# Mutating an antibody Fv against an addiction module antitoxin

The target is the addiction module antitoxin from the Microgenomates group.

Target (residues unprefixed): MKLNISRSAQKDLDRIENEVVLRISTKIYQLPQNPYPAGSQKLGGNKGYRIRISKYRVIYTIDKAGKLITITKVGHRKEVYR

Starting Fv (heavy chain H:, light chain L:, each numbered sequentially): VH: QVQLQQPGADLVRPGVSVKLSCKASGYTFTDSYMNWVKQRPGQGLEWIGMIDTGDGSTRLSQKFKDKATLTVDKSSSTAYMQLSSPTSEDSAVYYCARKEPGDPEFEYWGQGTLVTVSA VL: DIVLTQSPASLTVSLGQRATISCRASKSLYVYIFYFLEWYQQKPGQPPKLLIYRASKLASGIPARFSGSGSRTDFTLTINPVEADDVATYYCQQTLIPPYTFGGGTKLEIK

The predicted pose of the binder on its target:
């Protein structure tokens, strides 16, 4: 599957400190090979999927027909629900 | 206002362990890593290590593995670095520093503690 | 450990001119979509001050006459135009692999 990091998610990642963003990015770039990693959770209302890395959460969608994963939001757990 | 308060100086006898403090105020202490940096007089910067102020886990440069111990006291919002068996090579300014959680364009540094190991 | 080699060790420029400082890494600092390279300014008796993070992004409150660029192993800090307040020592730091090493520094002076 292909990976797309949305403009909004890229801005989110630009705001995360380097130690954490490296760990988050490693998990993000593993999603094309494993779209449903251990600890992934489907979100209600077709809002996509969530994984946790430390105090941060990654929100992503899967377009199976287009073989595309899109990262839509990355943030601290208090901020990601907006 | 975010502040990292360090004592300005500490005069230390050779071989007598010293514990340097970095008191945080103006933010949630347990949200980030506290970094420690060494600078010898007239020399460059050297990364010592960091501590997760929430769970106390640490990473140290291998050079400092047996020299420095990083700890935190959450109740006083204070990070500590202990120097064991100080020598003249340990005479330096020691800084604590952290990034603003969720906002890497902000970074805060203490004013540094000048440690002098007398002969 | 990743070695950062800064050049020149010292630099003298006139007010209003461009200053260019180089940092070369012994390993690529580009991973995924990020450059793990920071730039700092330090004046005597003061702690370092963050100028540039992720090779090219301005830290808060830093004037736009500071800029960073580079690729994988070769990074540049540019000050244009140089002002009197820019007299300082400048350090690069890699933040990819612990220990998060610094370059040796570049001292900027104005003639």
């Amino acid at each position: 599957m292909k990976l797309n990091i949305s403009r909004s998610a890229q801005k989110d990642l630009d705001r995360i400190e380097n130690e954490v963003v490296l760990r988050i990015s490693t998990k993000i770039y593993q999603l094309p090979q494993n779209p449903y990693p251990a600890g992934s959770q489907k979100l209600g209302g077709n809002k996509g999927y969530r994984i946790r890395i430390s105090k941060y959460r990654v929100i992503y969608t899967i377009d199976k027909a287009g073989k595309l994963i899109t990262i839509t939001k990355v943030g601290h757990r208090k901020e990601v629900y907006r | 206002q975010v502040q990292l308060q360090q004592p300005g100086a500490d005069l230390v006898r050779p071989g007598v362990s010293v514990k340097l403090s970095c008191k945080a105020s103006g933010y949630t202490f347990t949200d980030s890593y506290m970094n420690w940096v060494k600078q010898r007089p007239g020399q460059g910067l050297e990364w010592i290590g960091m501590i997760d102020t929430g769970d106390g886990s640490t990473r140290l440069s291998q050079k400092f593995k047996d020299k420095a111990t990083l700890t935190v006291d959450k109740s006083s919002s204070t990070a500590y670095m202990q120097l064991s068996s100080p020598t003249s090579e340990d005479s330096a300014v020691y800084y604590c520093a952290r990034k603003e959680p969720g906002d890497p364009e902000f970074e805060y540094w203490g004013q540094g503690t000048l440690v002098t190991v007398s002969a | 450990d990743i070695v950062l080699t800064q050049s020149p060790a010292s630099l003298t420029v006139s007010l209003g001119q461009r200053a260019t400082i180089s940092c070369r890494a012994s390993k690529s600092l580009y991973v995924y979509i990020f450059y793990f390279l920071e730039w700092y300014q330090q004046k005597p008796g003061q702690p370092p001050k963050l100028l540039i993070y992720r090779a090219s992004k301005l830290a808060s409150g830093i004037p736009a006459r500071f800029s960073g660029s580079g690729s994988r192993t070769d990074f540049t800090l540019t000050i244009n135009p140089v002002e009197a307040d820019d007299v300082a020592t400048y350090y690069c730091q890699q933040t990819l692999i612990p220990p998060y090493t610094f370059g040796g520094g570049t001292k900027l002076e104005i003639k």

All structures and shifts in binding described here are computed, with no experimental check.

## Design 1: E to Q at position L:38, R to H at position L:54

Both original residues hydrogen-bond to N18, and L:R54 also bonds to the L13 and I16 backbones and touches V21. What happens with largely neutral replacements?

Prediction: A large loss, with no reliable pose. Histidine probably cannot match arginine's reach, though either mutation could be responsible. The starting Fv remains the parent.

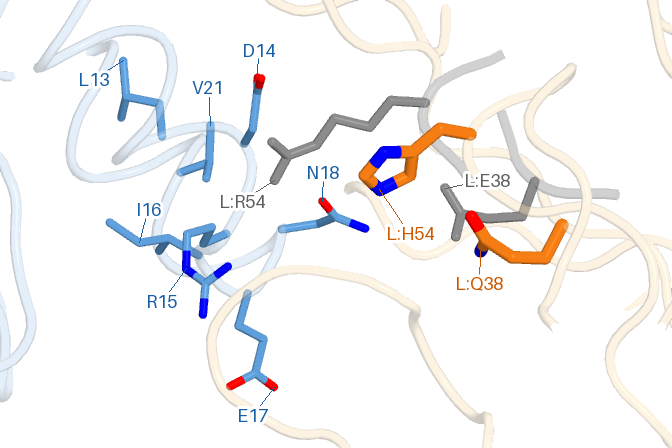
R to H at position L:54 and E to Q at position L:38 near N18 (old side chains gray, new orange, target blue). Throughout, dashed lines are the polar contacts of just the one model drawn; a bond that most other predictions lack is treated as absent in the text.

## Design 2: G to S at position H:102, E to D at position L:38, Y to E at position L:53, R to H at position L:54

H:G102 grazes R15 and Y56, and framework residue L:Y53 grazes D14. How does changing them along with two N18 partners fare?

Prediction: The modelled interaction gets much weaker. No dependable pose emerges, but shorter side chains may leave N18 unpaired.

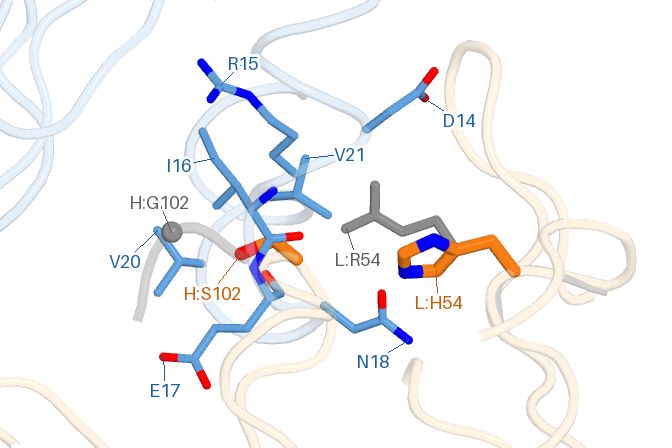
R to H at position L:54 and G to S at position H:102, overlaid on the parent's pose near R15 and N18.

## Design 3: Y to R at position L:32, R to N at position L:54

L:Y32 lies against helix residues L22, S25, T26 and Y29. Can arginine serve there while asparagine replaces L:R54 beside N18?

Prediction: A large loss, with uncertain geometry. Removing both aromatic packing and a long hydrogen-bond donor is a plausible cause.

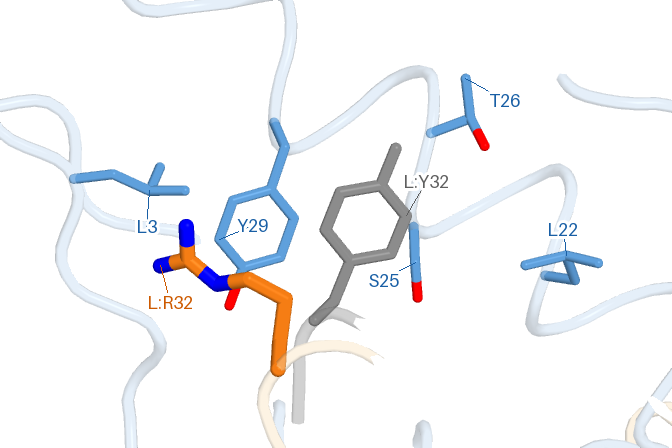
Y to R at position L:32, overlaid on the parent's pose near L22 and Y29.

## Design 4: F to N at position L:34, T to H at position L:95

L:F34 contacts L13 and V21, while L:T95 hydrogen-bonds to N18. Do asparagine and histidine suit these sites?

Prediction: Modelled binding weakens sharply, leaving no trustworthy pose. Asparagine may cover the hydrophobic patch poorly, and histidine may crowd N18.

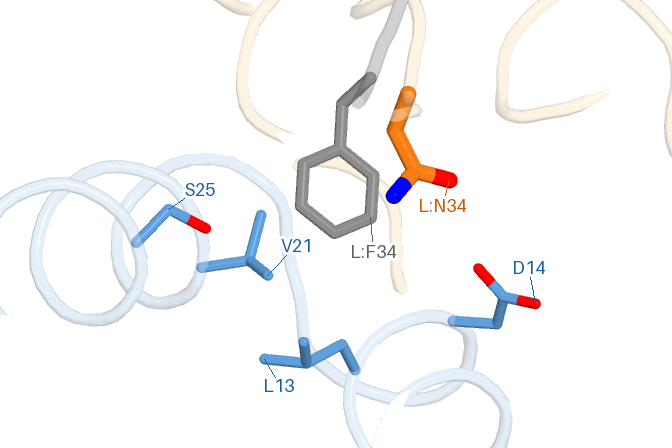
F to N at position L:34, overlaid on the parent's pose near L13 and V21.

## Design 5: K to G at position H:99, Y to E at position L:32, F to L at position L:36, Y to R at position L:100

H:K99 skims E17, L:Y32 and L:F36 cover the helix around L22, and L:Y100 hydrogen-bonds to E19. What follows from replacing them together?

Prediction: A loss. The new contacts are uncertain, but the missing rings probably reduce helix coverage.

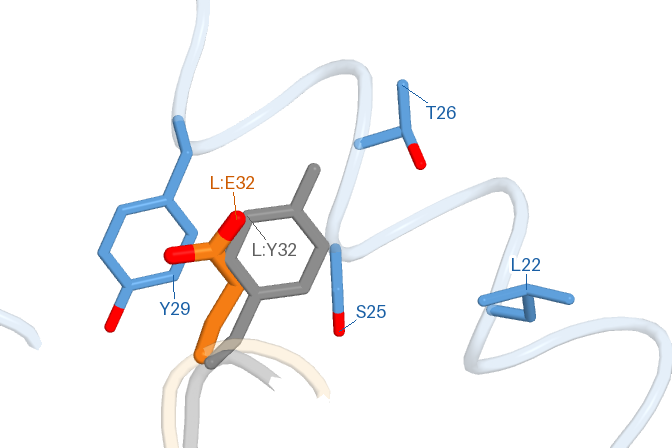
Y to E at position L:32, beside L22 and Y29.

## Design 6: D to E at position H:31, I to V at position L:33, K to H at position L:57

H:D31 brushes K55, L:I33 brushes I5 and Y29, and L:K57 forms a salt bridge with D14. Do these mutations matter?

Prediction: The modelled interaction becomes far weaker, without a settled pose. Mostly uncharged histidine may forfeit the D14 bridge.

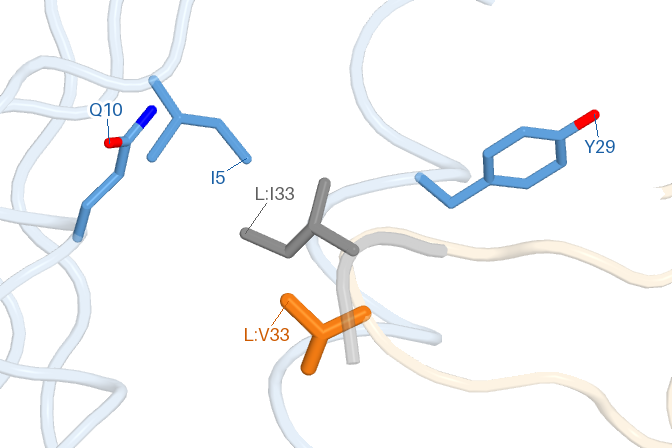
I to V at position L:33, near I5 and Y29.

## Design 7: F to V at position L:34, E to H at position L:38

L:F34 rests on L13 and V21, and L:E38 bonds to N18. Can valine and histidine fill those roles?

Prediction: A large loss, with the pose unresolved. Valine may be too short, or histidine may pair poorly with N18.

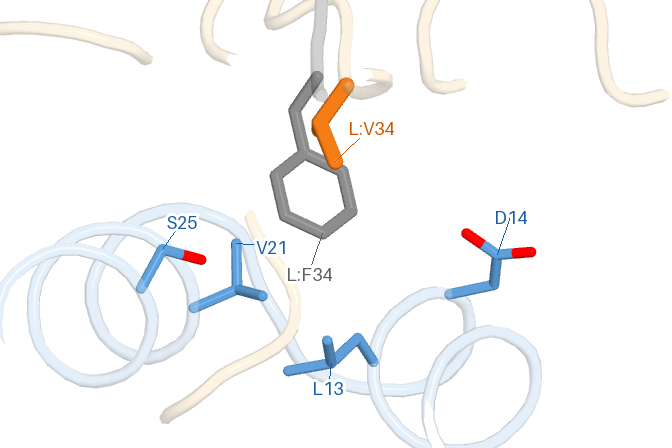
F to V at position L:34, overlaid on the parent's pose near L13 and V21.

## Design 8: Y to L at position H:33, K to R at position H:99, P to E at position H:101, T to V at position L:95

H:Y33 touches E17 and E19 and bonds to R23, while L:T95 bonds to N18. H:K99 skims E17, and H:P101 has no lasting contact. What is the net effect?

Prediction: A gain, making this the parent. H:E101 forms a salt bridge with K55 and a hydrogen bond with H76, and L:V95 still packs against N18. H:L33 and H:R99 lack steady contacts, so the new charge pair may outweigh the lost bonds.

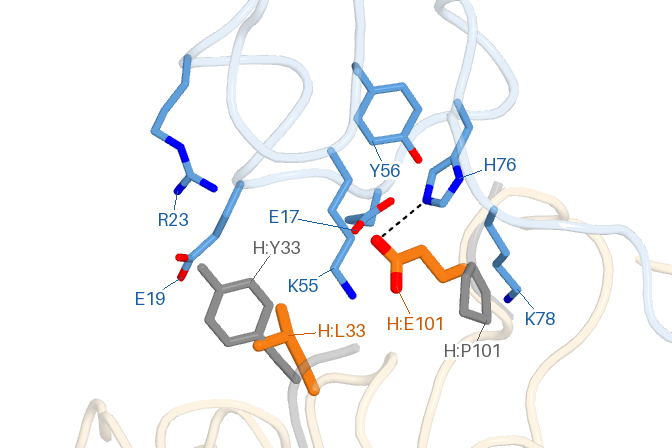
Y to L at position H:33 and P to E at position H:101, with E19, K55 and H76.

## Design 9: V to I at position L:31, R to N at position L:54

L:V31 touches L22, and L:R54 still bonds to L13, I16 and N18. How does the new parent respond?

Prediction: Computed binding falls steeply, and no clear pose remains. Asparagine probably cannot span arginine's partners, though isoleucine may contribute.

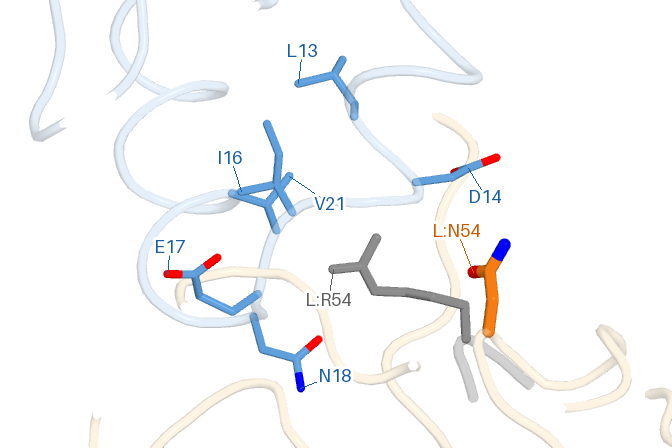
R to N at position L:54, overlaid on the parent's pose near L13, I16 and N18.

## Design 10: T to F at position H:28, F to K at position L:34, R to I at position L:54, Y to H at position L:100

H:T28 has no regular partner, L:F34 covers L13 and V21, and L:R54 and L:Y100 bond to N18 and E19 respectively. What does redistributing polarity do?

Prediction: A large loss, without a reliable structure. Placing charge on a hydrophobic patch and hydrocarbon beside polar groups probably mismatches both sites.

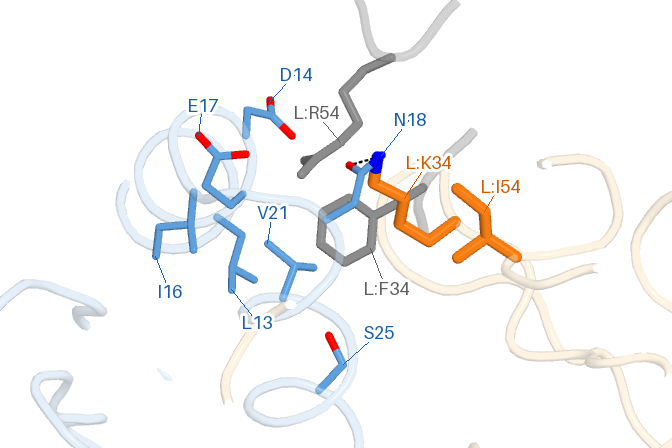
F to K at position L:34 and R to I at position L:54, near L13, N18 and V21.

## Design 11: G to E at position H:102, Y to F at position L:32

H:G102 makes a backbone hydrogen bond with R15, and L:Y32 bonds to T26. What comes of adding an acid and removing a hydroxyl?

Prediction: The modelled interaction is much weaker. L:F32 shifts toward L3, I5, L13 and I28, while H:E102 only grazes R15, Y56 and H76. L:F36 also loses its N18 packing. The hydroxyl may keep the ring in place, but its effect is not isolated.

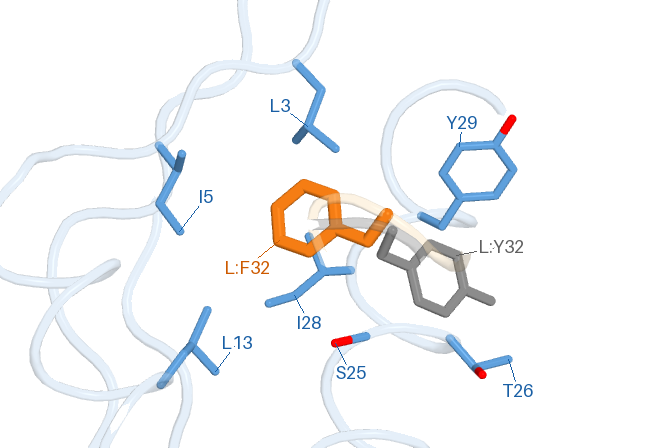
Y to F at position L:32, among I5, L13, T26 and I28.

## Design 12: D to E at position H:31, G to P at position H:102

H:D31 now forms a salt bridge with K55, and H:G102 bonds to R15. How do a longer acid and a stiffer loop fare?

Prediction: A large loss, with no convincing pose. Proline may distort the loop, or the longer acid may misalign with K55.

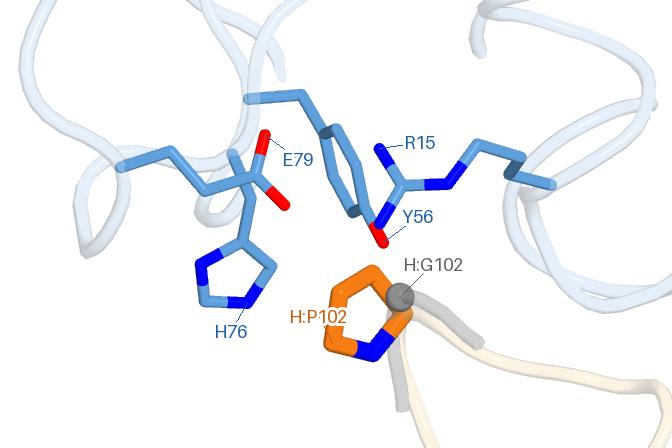
G to P at position H:102, near R15 and Y56.

## Design 13: D to Q at position H:103, P to V at position H:104

H:D103 forms salt bridges with R15 and R82, and H:P104 leans on R15. What happens without the charge and the ring?

Prediction: The modelled interaction gets stronger, and both mutations carry forward. Each new residue bonds backbone to backbone with R15, H:V104 packs along R15, I16 and E17, and H:E105 gains a salt bridge with R15. Replacing proline frees a backbone NH, which may help this pairing.

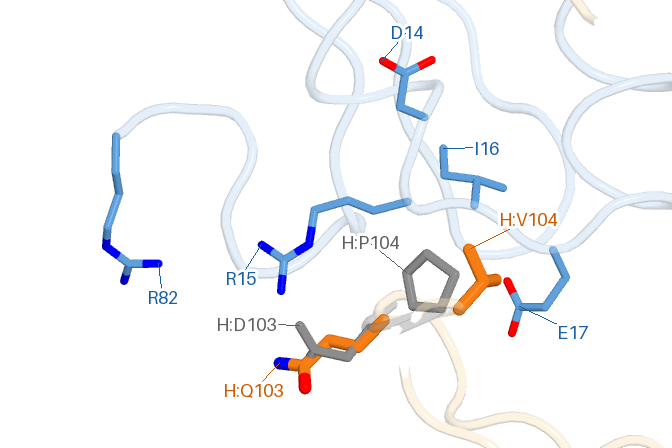
D to Q at position H:103 and P to V at position H:104, with R15, I16 and R82.

## Design 14: R to S at position H:99, E to F at position H:100, R to E at position L:54

H:R99 grazes N18, H:E100 has no stable contact, and L:R54 bonds to L13, I16 and N18. How do these charge changes play out?

Prediction: A large loss, with placement uncertain. Glutamate cannot donate hydrogen bonds to backbone carbonyls, a likely contributor.

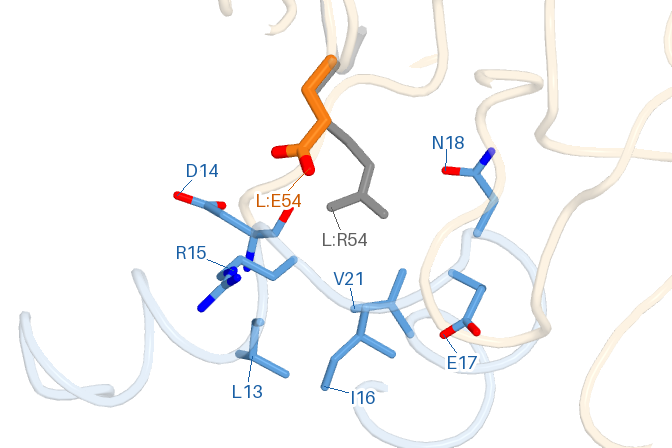
R to E at position L:54, overlaid on the parent's pose near L13, I16 and N18.

## Design 15: D to E at position H:52, E to D at position H:100, G to N at position H:102

Neither acid holds a steady contact, and H:G102 only brushes R15 and Y56. Does resizing these residues change anything?

Prediction: A gain, so these mutations are kept. H:N102 packs against Y56 and H76 and bonds to E79, while H:E101 adds backbone hydrogen bonds with E17 and Y56. These may outweigh the like charges now close together: H:E52 with E19, and H:R59 with R23.

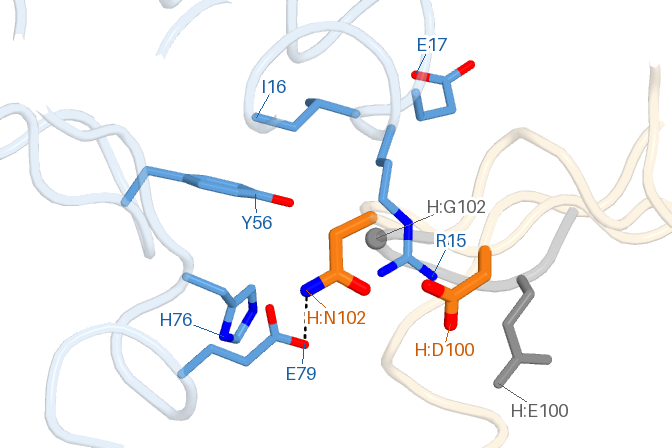
G to N at position H:102 and E to D at position H:100, with E17, Y56, H76 and E79.

## The final design

Design 15, which inherits the mutations of designs 8 and 13, is best overall, with a large predicted gain over the start.

Final Fv: VH: QVQLQQPGADLVRPGVSVKLSCKASGYTFTDSLMNWVKQRPGQGLEWIGMIETGDGSTRLSQKFKDKATLTVDKSSSTAYMQLSSPTSEDSAVYYCARRDENQVEFEYWGQGTLVTVSA VL: DIVLTQSPASLTVSLGQRATISCRASKSLYVYIFYFLEWYQQKPGQPPKLLIYRASKLASGIPARFSGSGSRTDFTLTINPVEADDVATYYCQQVLIPPYTFGGGTKLEIK

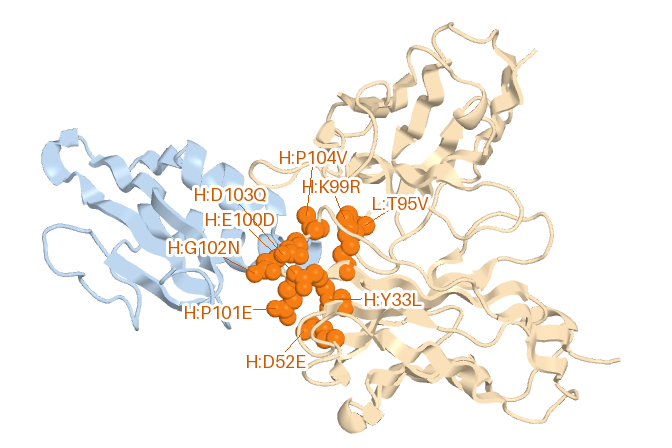
The final complex, with the target pale blue, the binder pale orange and mutated side chains as orange spheres.

## What this target wants

The predictions favor aromatic L:Y32, L:F34 and L:F36 against the helical surface around L13, V21 and L22. They also favor keeping polar partners: L:R54 and L:E38 for N18, L:K57 for D14, and L:Y100 and H:R59 for E19.

Every predicted gain includes changes in the third heavy-chain binding loop. The favored combination is acidic H:E101 near K55, neutral polar H:N102 near E79, and H:Q103 and H:V104 pairing with the R15 backbone.

The predictions discourage replacing L:R54 or the light-chain aromatics above, lengthening H:D31, and putting glutamate or proline at H:102. Because mutations always come in groups here, each single-position preference remains an inference.